The target is a DUF4440 domain-containing protein from Xanthomonadales, and the sequence shown may be one domain of it.

Target sequence: MTRLRTLGRLLLLGLLVAVSACTRGGDEQRLRAALEDMHTAIEQRRPGDFIDFVAEDFTGAEGTLDRAALHNLLRGQVLRNERIDVVLGPADIQIQGDRATVSVTATLAGGSGGWLPERGAVYAITSGWRRDGGDWRCVNAQWRQSL

The site spans several strands, nearby loops and a helical patch. The design set against it is a 94-residue minibinder that presents two helices.

Starting sequence: SLEEIKKTKKQLEFAIIVLKLIKKFTKQIKKSLKKDKEEDKELKKKGGKGKKKREEVQRKIRRHRKELKKLRKNKKQAKPVIKEKIKKLIELLN

Here is the predicted structure of the unmutated complex.
Amino acid sequence: MTRLRTLGRLLLLGLLVAVSACTRGGDEQRLRAALEDMHTAIEQRRPGDFIDFVAEDFTGAEGTLDRAALHNLLRGQVLRNERIDVVLGPADIQIQGDRATVSVTATLAGGSGGWLPERGAVYAITSGWRRDGGDWRCVNAQWRQSL
Amino acid sequence: SLEEIKKTKKQLEFAIIVLKLIKKFTKQIKKSLKKDKEEDKELKKKGGKGKKKREEVQRKIRRHRKELKKLRKNKKQAKPVIKEKIKKLIELLN
Repeated sequence: MTRLRTLGRLLLLGLLVAVSACTRGGDEQRLRAALEDMHTAIEQRRPGDFIDFVAEDFTGAEGTLDRAALHNLLRGQVLRNERIDVVLGPADIQIQGDRATVSVTATLAGGSGGWLPERGAVYAITSGWRRDGGDWRCVNAQWRQSL
Repeated sequence: SLEEIKKTKKQLEFAIIVLKLIKKFTKQIKKSLKKDKEEDKELKKKGGKGKKKREEVQRKIRRHRKELKKLRKNKKQAKPVIKEKIKKLIELLN
């Protein structure tokens, strides 16, 4: 068991900066990879792969939706749509420690065979994220449909 | 029927908005990519002193190129849908 020791301000400061810089750089890359994987999961109609990035204590839609309900919602979309297409705008990611906020505009379209034939919506999505053991998981989300 | 005309109009309006968003996102990413390419060029001049920062910028460039590729695919899919819905709407109005 290693304990932090009082060795001097320069050694402690150097350790803190090195850890922060390494963690912060890798965290954004991992979070963007998670967003990419969630995007793929939806388009491949694999709601279980999407839900793997959602925390057990997730709350969405201002507290009206939990993880299980989100999973069922996604399953329903897969059942209703033979094809699901997602267009994502640039993600705005703000990371502070083991927490992050992600804002993105997403267009979702689904149907029986063609791009945008039956269903479609544009969402402005803001989500909160927590890093648990190196893995980023979504803990909350709010979205507003503009179409 | 009136109901089918209303449905087709909504689908066309949505497709047009999505195409406008694709163009907007593409412009934003191209602007970021241009800045990153300029930064990469400047960091190349510094040699070993800028190596760590240069690797970060190069990762951003690869990400932006991947994002642009996806948007180009979505644009190629959106344009035929708009043409199809216009054609269908004309047929329904005749």

All structures and binding outcomes here are computational predictions, and none has been measured.

The first variant carries A78V, in the binder's second helix, and the modelled interface improves. Both alanine and valine rest against target Trp115, so the partner is unchanged. Valine's two extra methyl groups probably fill the space beside the indole ring more completely. This variant becomes the current lead.

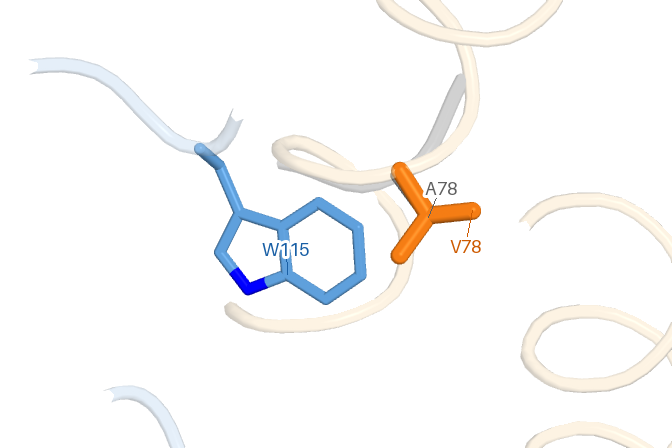
A78V beside target Trp115, with the old side chain in gray, the new one in orange and the target in blue. Here and below, any dashes link polar atoms that lie close in one sampled model; the text counts only contacts that most of the models share.

F25A, in the first helix, is predicted to bind far worse. Binder Phe25 lies across target Val87, Leu88, Gly89, Pro90 and Thr105, a largely nonpolar patch of strand and loop. With alanine there, the model cannot place the binder reliably. A methyl group presumably covers too little of this surface, and the mutation is dropped.

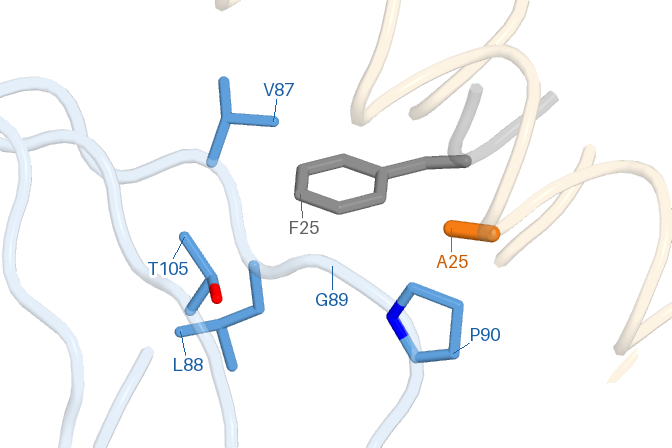
F25A with target Val87, Leu88, Gly89, Pro90 and Thr105.

With Q77W, the design is much less likely to bind, by the model. Gln77, on the binder's second helix, lies against target Trp115, whereas the tryptophan variant has no dependable docked arrangement. Pairing two aromatic rings can be favorable, but a rigid indole may not fit where a flexible glutamine does. Glutamine stays.

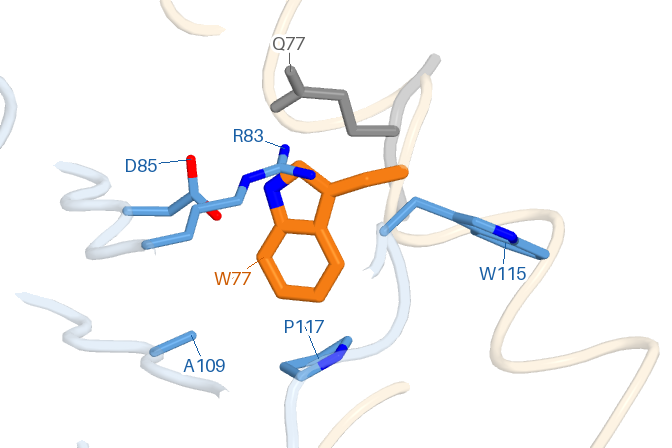
Q77W with target Arg83, Asp85, Ala109, Trp115 and Pro117.

F25W is predicted to stabilize the complex. Tryptophan keeps all of phenylalanine's partners and, in this model, also reaches target Thr107, suggesting that the larger ring covers the patch better. Elsewhere, binder Gln11 meets target Pro117 and binder Lys70 forms a salt bridge with target Glu36, while binder Gln28 loses its contact with target Pro90. These shifts may contribute too. The current lead is now A78V+F25W.

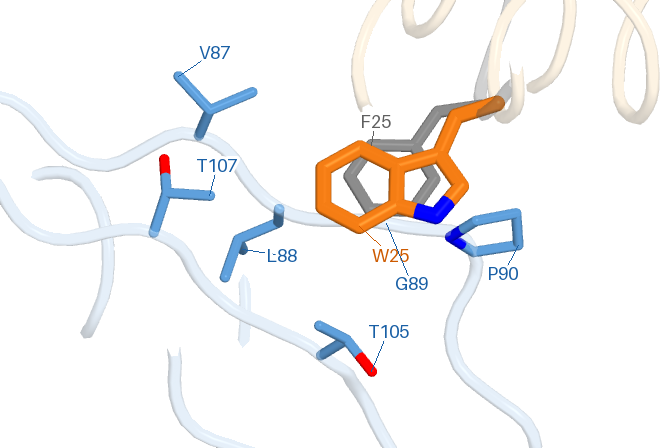
F25W with target Val87 through Pro90, Thr105 and Thr107.

The variant with L71Y is predicted to bind better. Leu71, on the binder's second helix, only grazes target Val87 and Leu88. Tyrosine settles against Val87 and forms a hydrogen bond to the backbone of Leu88. Its advantage probably lies in combining a nonpolar ring with a hydroxyl that can reach the strand's main chain. The mutation joins the current lead.

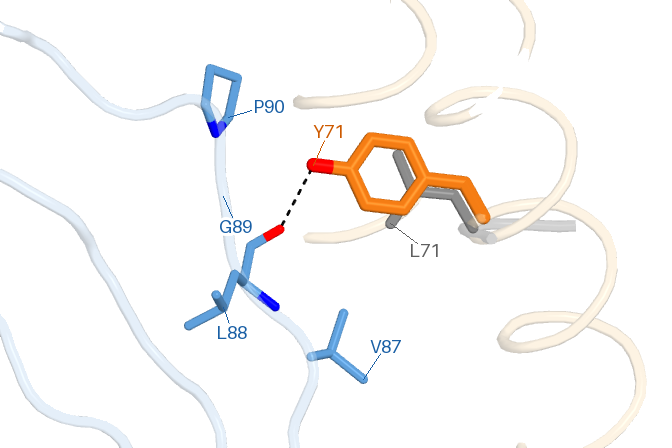
L71Y with target Val87, Leu88, Gly89 and Pro90.

With F14I, the modelled interface deteriorates. In the current lead, Phe14 on the first helix nestles among target Ala109, Trp115, Pro117, Gly120, Ala121 and Leu147. Isoleucine retains only Pro117, although binder Ile22 gains a contact with target Val87. The shorter, branched side chain seems unable to span the same surface as a flat ring, so phenylalanine is kept.

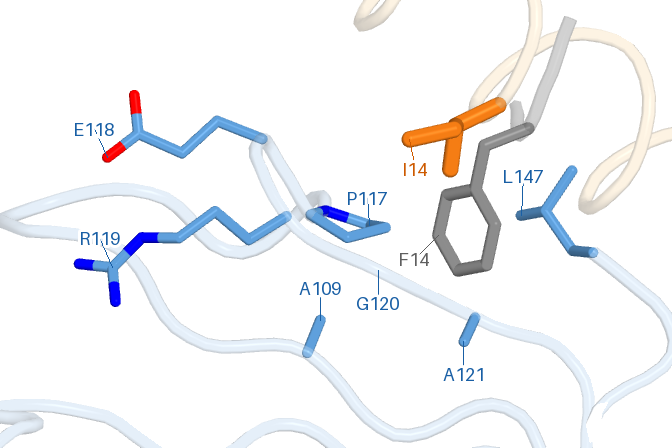
F14I with target Ala109, Pro117 through Ala121, and Leu147.

W25Y is expected to hurt binding. Tyrosine still covers target Val87 through Pro90 but loses Thr105, and binder Phe14 loses contact with target Ala109. The patch appears to favor the breadth of tryptophan's fused rings, which the current lead retains.

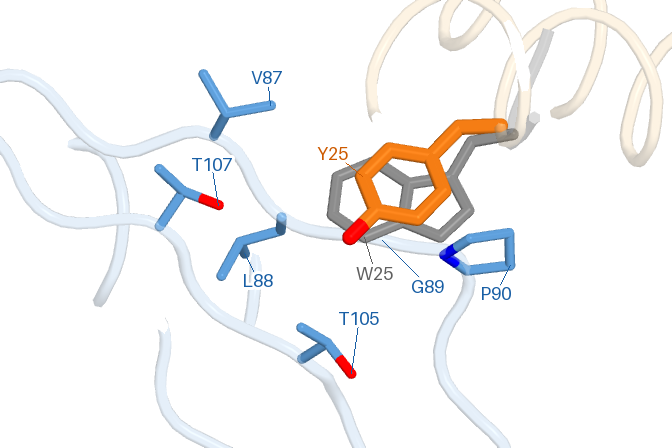
W25Y with target Val87 through Pro90, Thr105 and Thr107.

E84W leaves predicted binding about the same. Glu84, late in the binder's second helix, only brushes target Leu116, while tryptophan makes a definite contact with it. Extra nonpolar contact at this loop brings no evident benefit, and the mutation is not adopted.

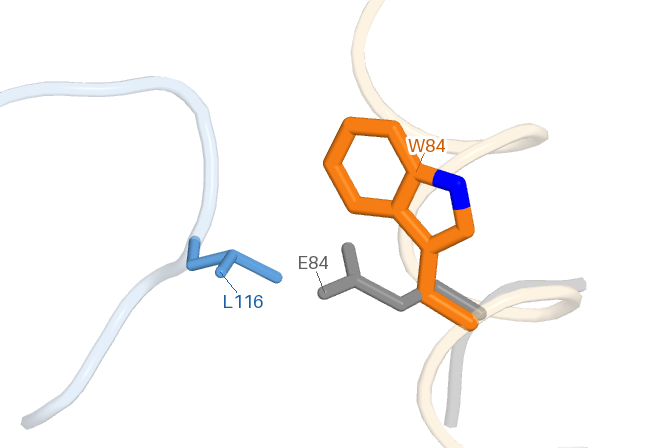
E84W beside target Leu116.

E13D makes no appreciable difference to the modelled interface. Neither glutamate nor aspartate at this first-helix position has a lasting contact with the target, and the negative charge is conserved. The current lead is unchanged.

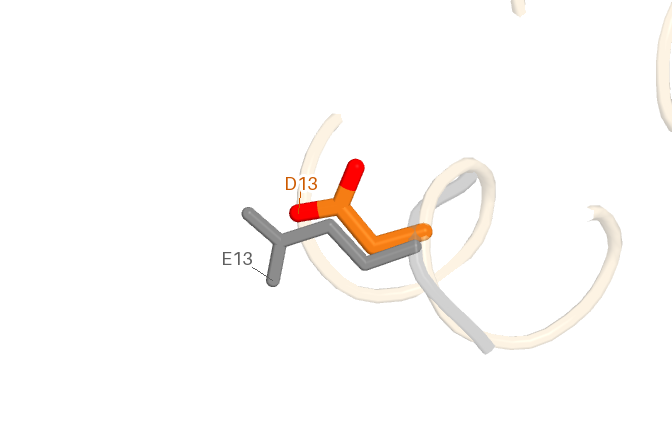
E13D, with no target residue close enough to be drawn.

Y71I is predicted to destabilize the complex greatly. Isoleucine loses both the contact with target Val87 and the hydrogen bond to the backbone of target Leu88. Binder Phe14 and Ile29 also part from target Ala109 and Pro90, respectively, though binder Gln28 regains Pro90. Tyrosine stays. Its reach and its hydroxyl may both matter, but this mutation removes them together and cannot separate their effects.

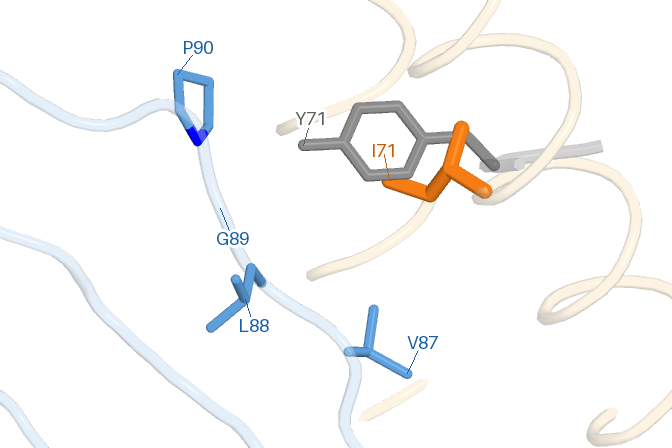
Y71I with target Val87, Leu88, Gly89 and Pro90.

The Q28F variant is about as likely to bind as the current lead, by the model. Phenylalanine turns a marginal contact between the binder's first helix and target Pro90 into a firmer one. That proline already meets binder Trp25 and Ile29, so another partner may add little. The mutation is set aside.

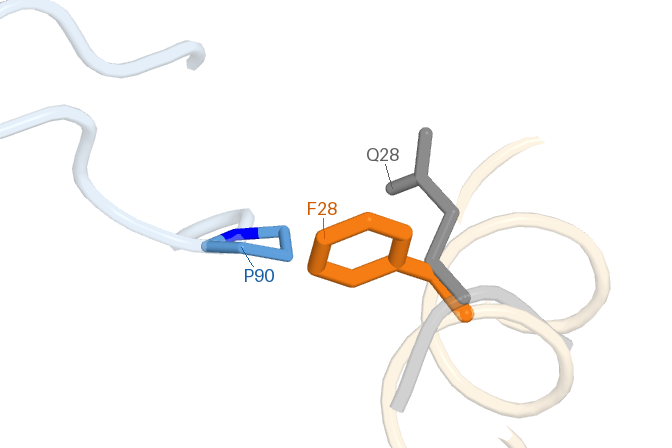
Q28F beside target Pro90.

With F14A, the modelled interface deteriorates sharply. Alanine keeps only faint contact with target Pro117 and Ala121, and binder Val81 loses target Trp115. A new contact between binder Lys7 and target Glu118 does not compensate. The penalty exceeds that of isoleucine, consistent with a smaller side chain leaving more space unfilled. The binder keeps Phe14.

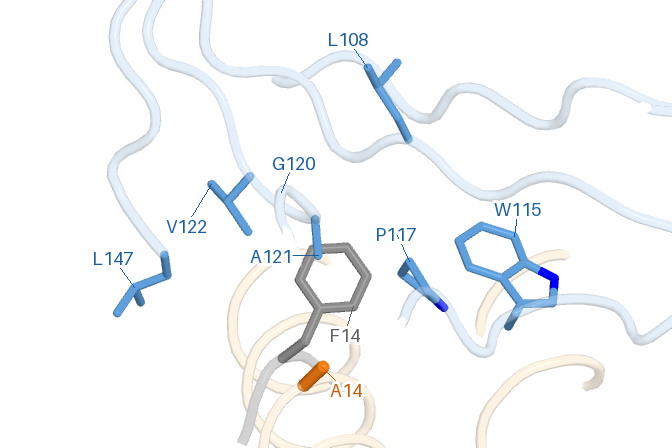
F14A with target Leu108, Trp115, Pro117, Gly120 through Val122, and Leu147.

E84A is expected neither to help nor to hurt. Alanine gives up glutamate's glancing contact with target Leu116, which suggests that this contact contributes little. The current lead stands.

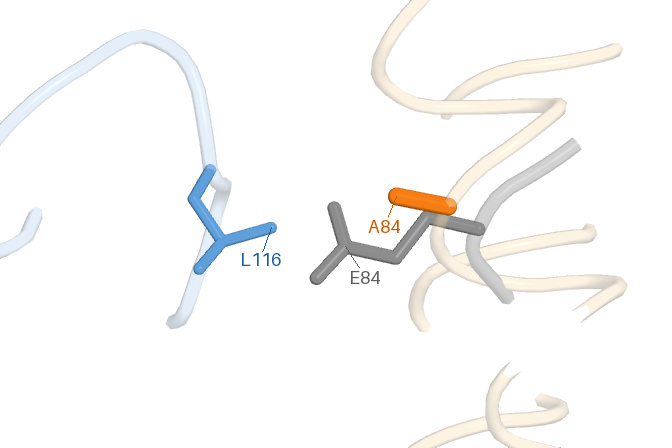
E84A beside target Leu116.

The L21E variant is predicted to bind worse. Leu21, on the binder's first helix, sits against target Val122. Glutamate loses that contact and only skims target Thr105, while target Val87 loses binder Tyr71 and gains binder Ile22. A carboxylate is costly to remove from water and probably suits this nonpolar spot poorly, so leucine is retained.

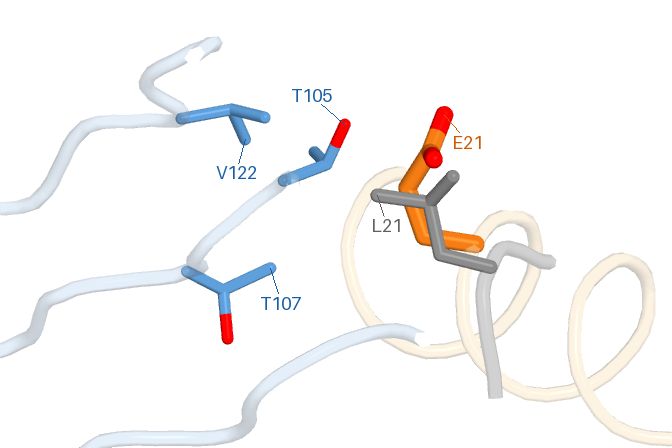
L21E with target Thr105, Thr107 and Val122.

Predicted binding holds steady with E84Q. Glutamine removes the charge while keeping a similar size, and it makes no persistent target contact. Like the tryptophan and alanine variants, it points to a tolerant position and is not carried forward.

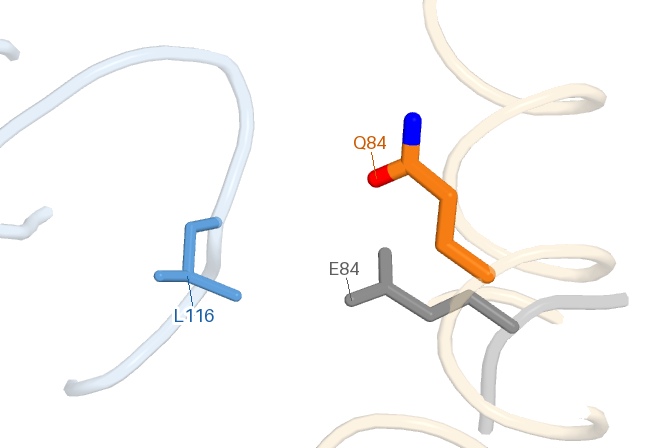
E84Q beside target Leu116.

K66Y has little effect on the predicted stability of the complex. Lys66, on the binder's second helix, forms a salt bridge with Glu36 in the target's helical patch. Tyrosine instead lies against that glutamate and hydrogen bonds to it, and binder Ile22 gains target Val87. The exchange appears roughly even, and lysine remains.

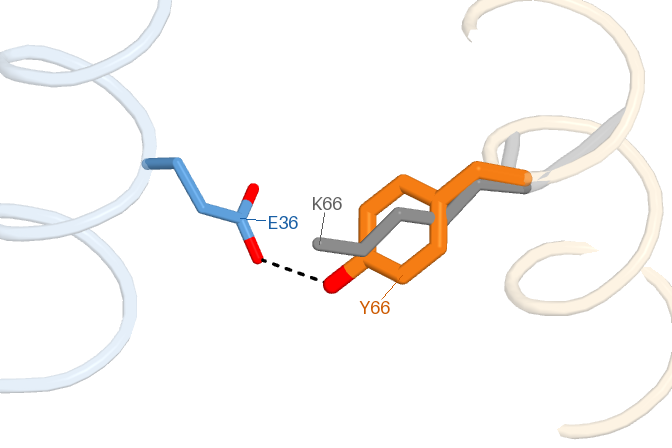
K66Y beside target Glu36.

With R59I, the modelled interface is essentially as good as before. Arginine and isoleucine at this second-helix position both make only fleeting contact with target Gln29, probably too little for their different chemistry to matter. The mutation is not kept.

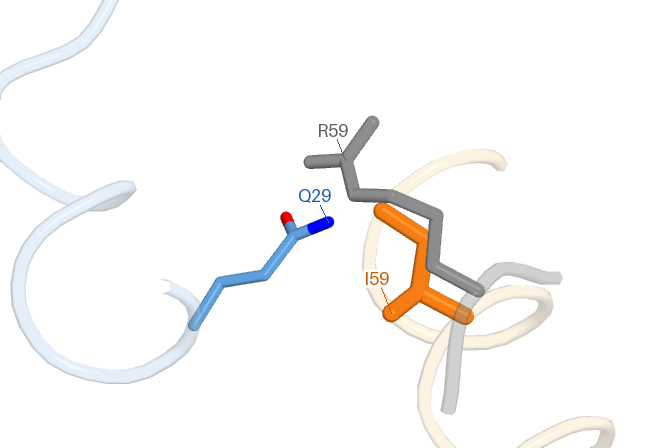
R59I beside target Gln29.

F14L is predicted to destabilize the complex. Of phenylalanine's partners, leucine retains only target Ala121, and a new contact between binder Ile22 and target Val87 does not make up the loss. As with isoleucine, hydrophobicity alone seems insufficient without the ring's size and shape. Phenylalanine stays.

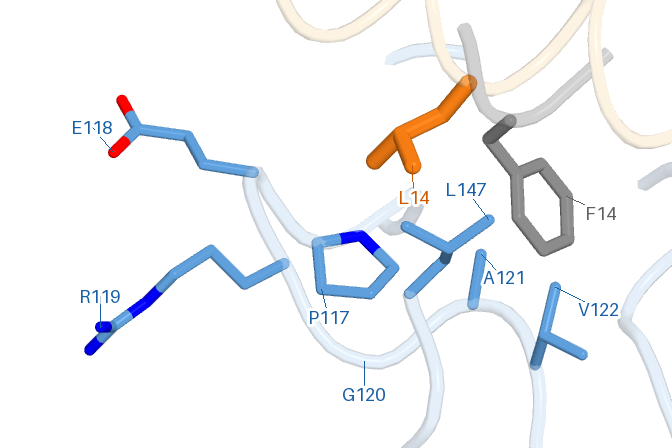
F14L with target Pro117 through Val122 and Leu147.

The best design overall is A78V+F25W+L71Y. It is predicted to bind far better than the starting design, and its interface is modelled with confidence.

Final sequence: SLEEIKKTKKQLEFAIIVLKLIKKWTKQIKKSLKKDKEEDKELKKKGGKGKKKREEVQRKIRRHRKELKKYRKNKKQVKPVIKEKIKKLIELLN

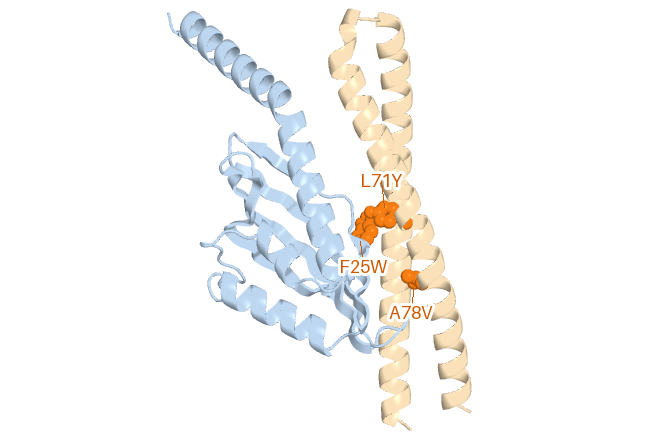
The final complex, with the target in pale blue, the binder in pale orange and the side chains that differ from the start as orange spheres.

Against this target, the predictions favor three aromatic anchors on the binder. Phe14 fits among target Ala109, Trp115, Pro117, Gly120, Ala121 and Leu147. Trp25 covers target Val87 through Pro90 and Thr105, and does better than phenylalanine or tyrosine. Tyr71 meets target Val87 and hydrogen bonds to the backbone of Leu88. In support, the models prefer nonpolar side chains, with binder Leu21 against target Val122 and binder Val78 against target Trp115. Binder Lys66 and Lys70 pair with target Glu36, although a hydrogen-bonding tyrosine serves about equally at position 66.

The predictions argue against alanine at binder positions 14 and 25, leucine or isoleucine at 14, isoleucine at 71, glutamate at 21 and tryptophan in place of Gln77. The mutations tried at binder positions 13, 28, 59 and 84 change little, even when they add a contact. What the models reward is a side chain whose size and shape match the target's largely nonpolar strands and loops, with a hydroxyl where the backbone offers a partner.